# Mutations in an antibody Fv against janus-A

The site on sex-regulated protein janus-A, from Tenebrionidae, posed a largely polar problem. It combined helical aspartates, loop tyrosines and exposed backbone, so a binder had to replace hydrogen bonds to water while accommodating both charges and aromatic rings. Every structure and outcome described here was computed, and none was measured.

Target sequence: MSVIPQVADADIDPNGVFKYILIKLTCPNSDGKIEEKNIVRGYASCPYHSDINDKVTEELQNLKSAKTIRDWRTKVLGGGRINHDSEAKNIKVYGYSQGYGKADHEITVEILKKKYCDYNITWSDEGY

Starting Fv: VH: QITLKESGPTLVKPTQTLTLTCTVSGFDVTNSNLHWIRQPPGKALEWLGVILARDEKQYNAAFMSRLTITKDNSKNQVVLTMNNMDPVDTATYYCARSFSDHYPVKYWGQGTLVTVSS VL: DIQMTQSPSSLSASVGDRVTITCKASQDNNKLLAWYQQKPGKAPKLLIYDANTRFTGVPDRFSGSGYGTDFTFTISSLQPEDIATYFCQQSFNHLATFGQGTKLEIK

Numbering is sequential along each chain and follows no antibody scheme. Binder residues are marked VH or VL, and unmarked residues belong to the target.

## VH D101E and VH H102N

Pairing VH D101E with VH H102N gave a poorer predicted binder than the starting Fv. In CDR-H3, VH Asp101 had rested against Tyr48 and Gln98 and hydrogen-bonded to His49, Ser97 and the Gln98 backbone. VH His102 had bonded to Gln98 and Tyr128. The candidate could not be placed reliably on the target, so its contacts were unknown, and neither mutation could be blamed individually.

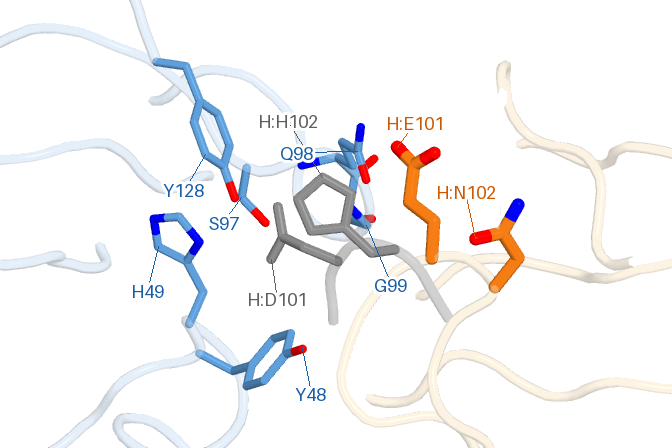
VH D101E and VH H102N overlaid on the earlier pose, with old side chains gray, new ones orange and target residues, including His49, Gln98 and Tyr128, blue. The close-ups each come from a single predicted structure, whose polar contacts are dashed; the description keeps to bonds found in a majority of the models.

## VH D101T

With VH D101T, computed binding went down sharply, and no dependable pose emerged. Threonine is neutral and branches close to the backbone, so it probably could not reproduce the carboxylate's hydrogen bonds around His49 and Gln98.

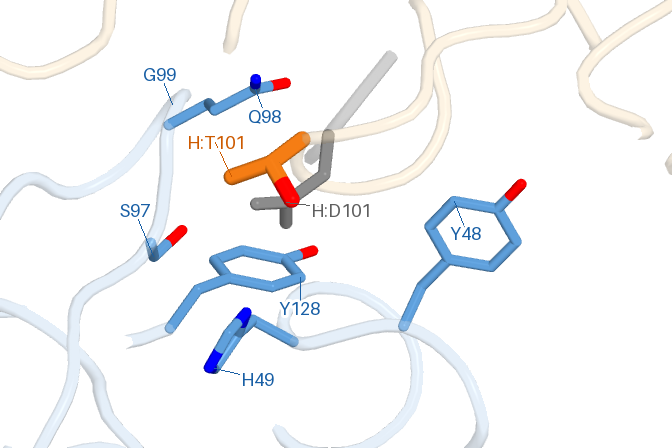
VH D101T overlaid on the earlier pose beside Tyr48, His49, Ser97 and Gln98.

## VH R97Y and VL D50F

The candidate carrying VH R97Y and VL D50F was a much poorer predicted binder. VH Arg97 had formed a salt bridge with Asp54, and VL Asp50, in CDR-L2, had hydrogen-bonded to Tyr48. Neither aromatic replacement offered the same chemistry, but the pose was uncertain and their effects could not be separated.

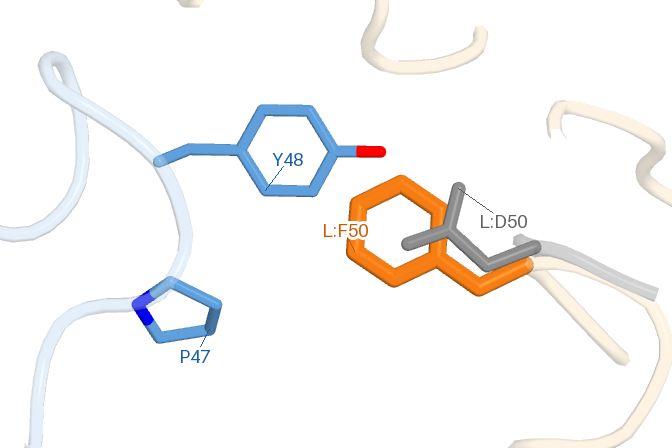
VL D50F overlaid on the earlier pose near Pro47 and Tyr48.

## VH D101E alone

On its own, VH D101E sent computed binding far down and left the binding mode unresolved. Glutamate kept the charge while adding a methylene, which suggested that the placement of the carboxylate near His49 and Gln98 mattered.

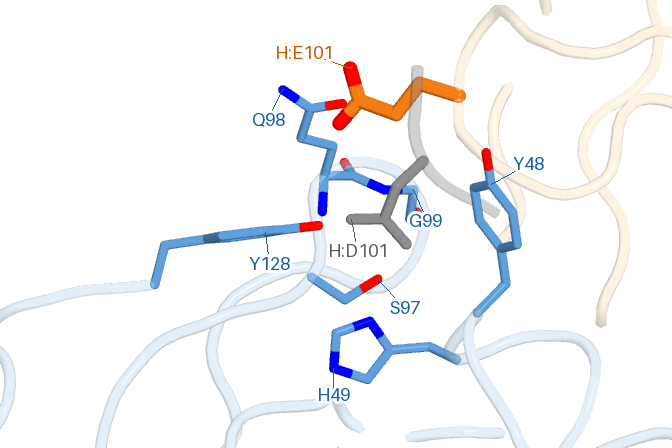
VH D101E overlaid on the earlier pose among Tyr48, His49, Ser97 and Gln98.

## VH S32N

VH S32N produced a better predicted binder and was carried into the working design. VH Ser32, in CDR-H1, had made no lasting contact with the target, whereas the longer asparagine just grazed Asn53. Elsewhere, VH Arg54 settled against Gly99, and VH Asp101 lost its hydrogen bond to Ser97. With so faint a direct contact, the benefit may have come from a small adjustment of the neighbouring loops.

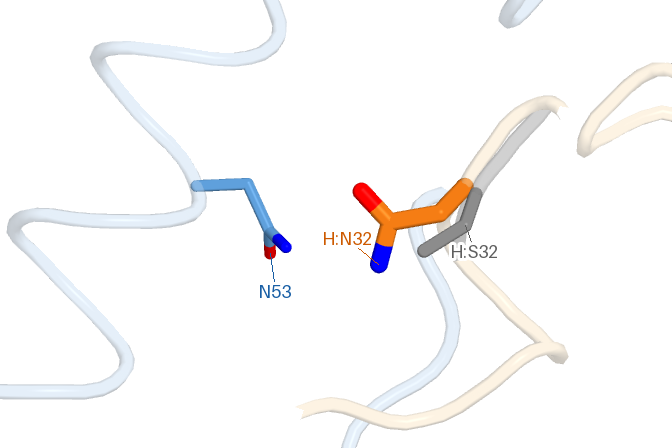
VH S32N beside Asn53.

## VH D101E with VH Asn32 present

Repeated in the new working design, VH D101E again gave a much poorer predicted binder. Here the aspartate had bonded to His49, Tyr128 and the Gln98 backbone. No trustworthy pose was found for the glutamate, so VH Asn32 apparently did nothing to accommodate the extra length.

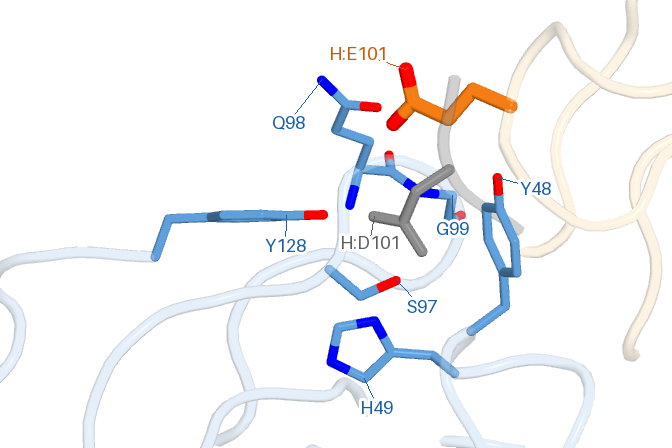
VH D101E overlaid on the earlier pose near His49, Gln98 and Tyr128.

## VH K106R

Computed binding went down steeply with VH K106R. The CDR-H3 lysine had formed salt bridges with Asp51 and Asp54 on the target helix, while arginine reached only Asp51. VH Arg54 also lost its contacts with Gly99, and VH Asp101 no longer lay against Tyr48. The bulkier guanidinium group may have disturbed the fit despite preserving the charge.

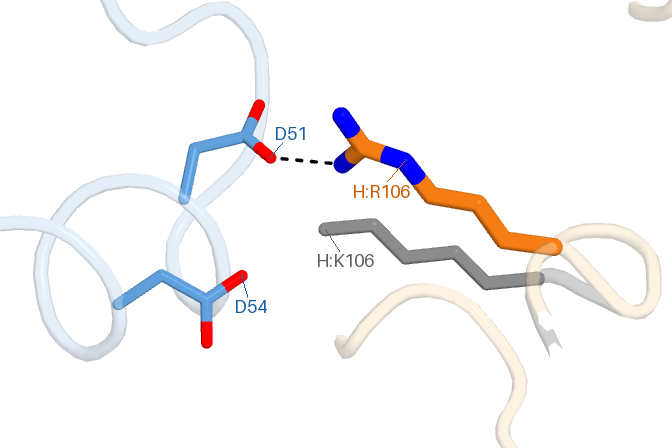
VH K106R with Asp51 and Asp54.

## VL D50G

VL D50G made the Fv a poorer predicted binder. The aspartate had both touched and hydrogen-bonded to Tyr48, and glycine, lacking a side chain, did neither. VH Arg54 also lost contact with Gly99 and Tyr100, hinting that support at Tyr48 helped to seat the wider interface.

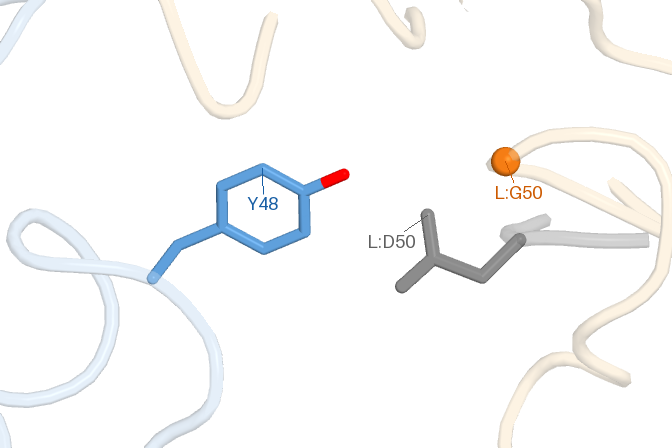
VL D50G beside Tyr48.

## VH F99Y and VH D101E

When VH F99Y accompanied VH D101E, computed binding went far down. VH Phe99 had leaned on Tyr48, as had VH Asp101, but the new complex was too uncertain to yield contacts. Glutamate was the likelier cause given its earlier results, and the tyrosine's own effect remained unknown.

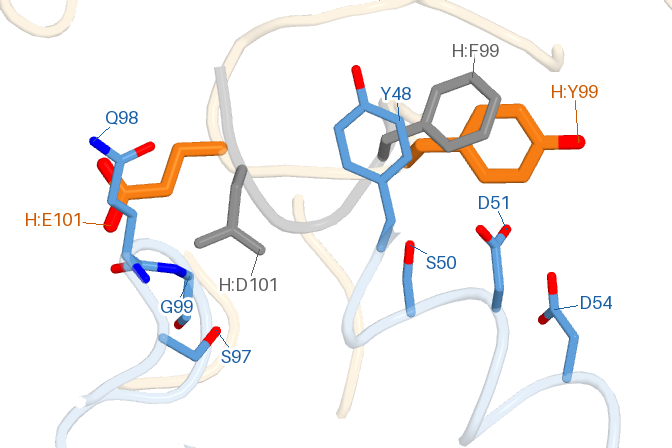
VH F99Y and VH D101E overlaid on the earlier pose near Tyr48, Ser50, Asp51 and Gln98.

## VH F99Y and VL L32F

When VH F99Y accompanied VL L32F, computed binding went up, and both mutations joined the working design. VH Tyr99 kept the contact with Tyr48. In CDR-L1, VL Phe32 brushed the same target residue, where leucine had made no persistent contact. VH Ser100 gained a hydrogen bond to Ser50, although the VH His102 side chain lost its bond to Gln98 and VH Lys106 its bridge to Asp51.

A more aromatic surrounding may have suited Tyr48, but neither mutation was tried alone, so the credit belonged to the pair.

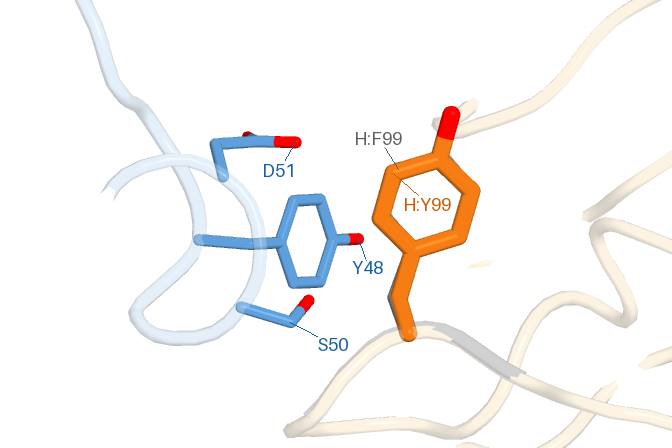
VH F99Y with Tyr48, Ser50 and Asp51.

## VH A53V

The VH A53V candidate was a much poorer predicted binder. In CDR-H2, alanine had sat against Tyr100 while its backbone bonded to Lys75. Valine kept only the Tyr100 contact. VH Arg54 came away from Gly99, and VH Ser100 lost its new bond to Ser50. Added salt bridges, from VH Asp101 to Lys19 and VH Lys106 to Asp51, did not compensate. The branched side chain probably held the loop too far out for close backbone pairing.

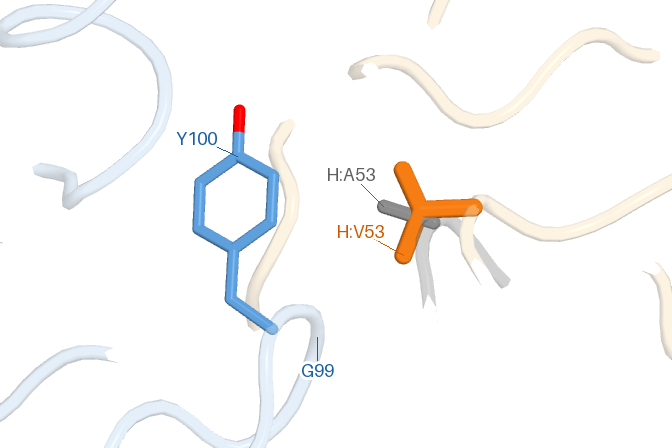
VH A53V beside Gly99 and Tyr100.

## VH K106R with VH Tyr99 and VL Phe32 present

In this background, VH K106R once more drove computed binding far down. Lysine had bridged only to Asp54, whereas arginine engaged Asp51 as well. The contacts therefore did not explain the result, and the lost salt bridge in the earlier arginine candidate could not be a general explanation.

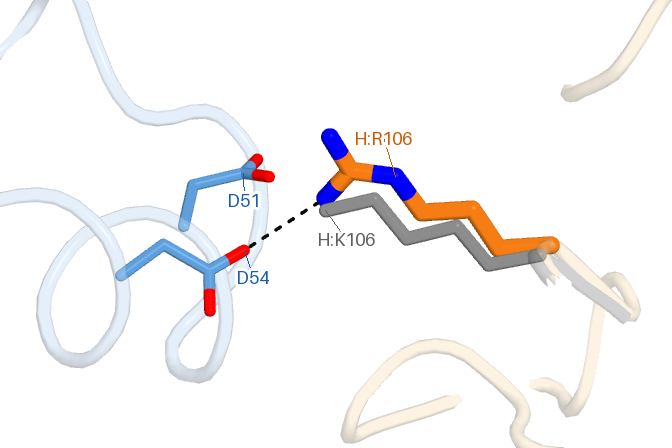
VH K106R near Asp51 and Asp54.

## VH Y99S and VH D101E

Combining VH Y99S with VH D101E yielded a poorer predicted binder. Serine still touched Tyr48, and this time glutamate could be placed, lying against Tyr48, His49 and Gln98 and bonding to His49 and Ser97. It lacked aspartate's bonds to Tyr128 and the Gln98 backbone. VH His102 lost its backbone bond to Gln98, VH Arg54 no longer rested on Gly99, and VH Lys106 switched from Asp54 to Asp51. The small serine may have made room for glutamate, at the cost of a looser hold on the Gln98 loop.

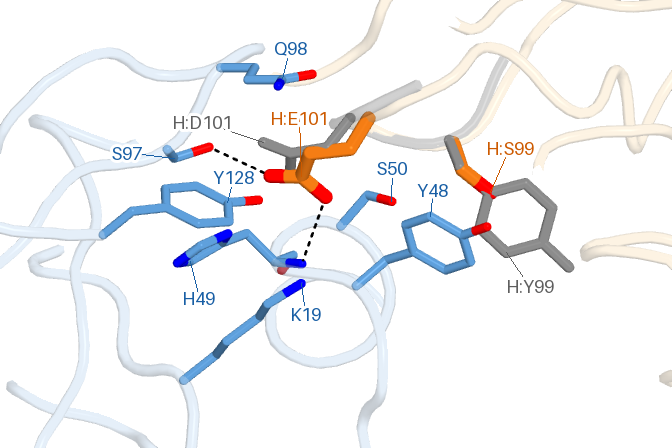
VH Y99S and VH D101E among Tyr48, His49, Ser97, Gln98 and Tyr128.

## VH R54K

VH R54K left computed binding essentially unchanged, and the working design retained arginine. Lysine gave up the side-chain hydrogen bond to the Gln98 backbone, but kept the backbone pairing with Gly99 and still lay along Gly99 and Tyr100. This CDR-H2 position seemed to depend more on its main chain and aliphatic stem than on the exact charged tip.

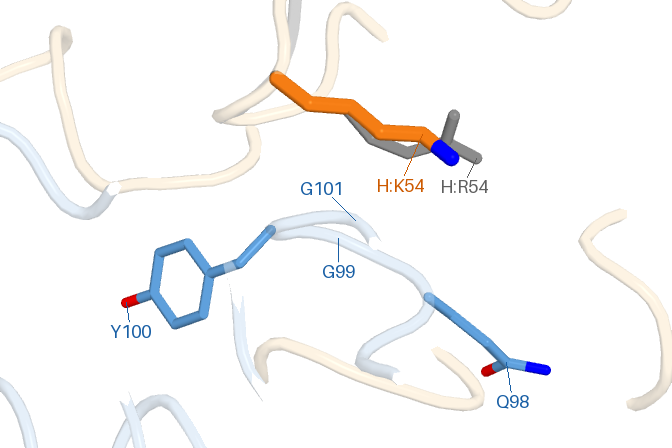
VH R54K alongside Gln98, Gly99, Tyr100 and Gly101.

## VH Y99L

A much poorer predicted binder resulted from VH Y99L. Leucine still met Tyr48, and VH Lys106 even regained its bridge to Asp51, so no lost contact accounted for the drop. A flat aromatic ring may have matched Tyr48 better than a branched aliphatic group.

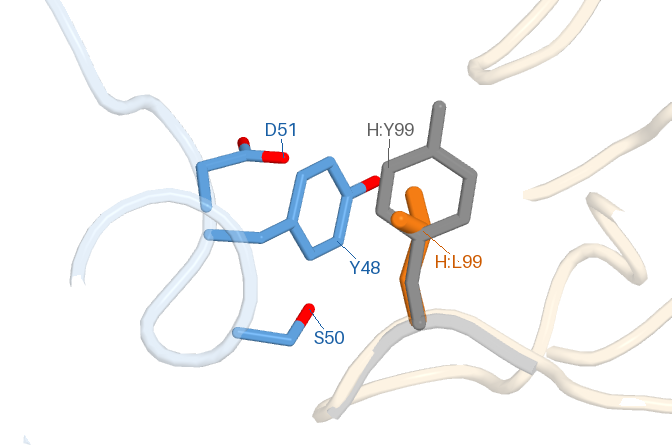
VH Y99L with Tyr48, Ser50 and Asp51.

## VH K106L

With VH K106L, computed binding went down by a wide margin. The salt bridge to Asp54 disappeared, and leucine found no stable partner on the target. A hydrocarbon side chain was presumably ill suited to this acidic patch, although the arginine candidates indicated that positive charge alone was not enough.

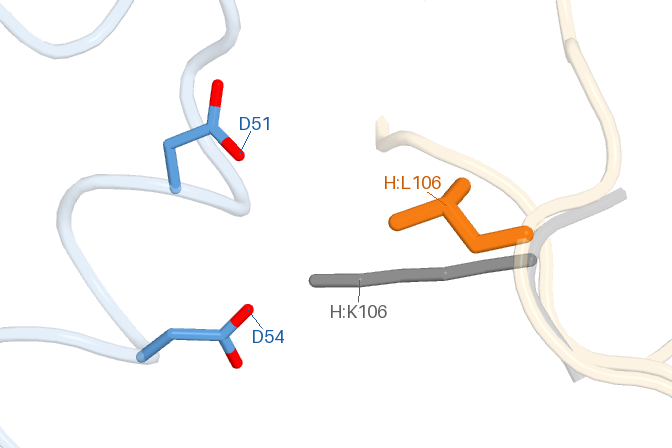
VH K106L near Asp51 and Asp54.

## The design with VH S32N, VH F99Y and VL L32F

The best design overall carried VH S32N, VH F99Y and VL L32F. It was a far better predicted binder than the starting Fv, and its interface was modelled with confidence.

Final Fv: VH: QITLKESGPTLVKPTQTLTLTCTVSGFDVTNNNLHWIRQPPGKALEWLGVILARDEKQYNAAFMSRLTITKDNSKNQVVLTMNNMDPVDTATYYCARSYSDHYPVKYWGQGTLVTVSS VL: DIQMTQSPSSLSASVGDRVTITCKASQDNNKFLAWYQQKPGKAPKLLIYDANTRFTGVPDRFSGSGYGTDFTFTISSLQPEDIATYFCQQSFNHLATFGQGTKLEIK

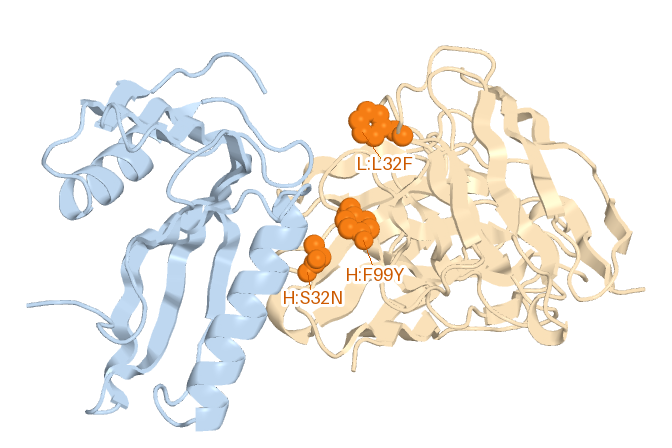
The whole final complex, with the target pale blue, the binder pale orange and the side chains changed by VH S32N, VH F99Y and VL L32F as orange spheres.

## What the predictions favored

CDR-H3 carried the centre of the interface. The predictions favored a short carboxylate at VH 101 facing His49 and the Gln98 backbone, and lysine at VH 106 joining VH Arg97 at Asp54. Around Tyr48, they favored an aromatic ring at VH 99 and aspartate at VL 50. VH Tyr99 and VL Phe32 helped as a pair, and asparagine helped at VH 32.

Backbone recognition supplied much of the rest. VH Asn31 bonded to the Thr74 to Val76 strand, and VH Ser100 to His49, Ser50 and Gly99, though neither was varied. Small alanine was preferred at VH 53, while VH 54 accepted arginine or lysine.

The predictions argued against glutamate or threonine at VH 101, arginine or leucine at VH 106, leucine at VH 99, valine at VH 53, glycine at VL 50, and making VH 97 and VL 50 aromatic together. Preserving a charge or adding a salt bridge did not by itself protect computed binding.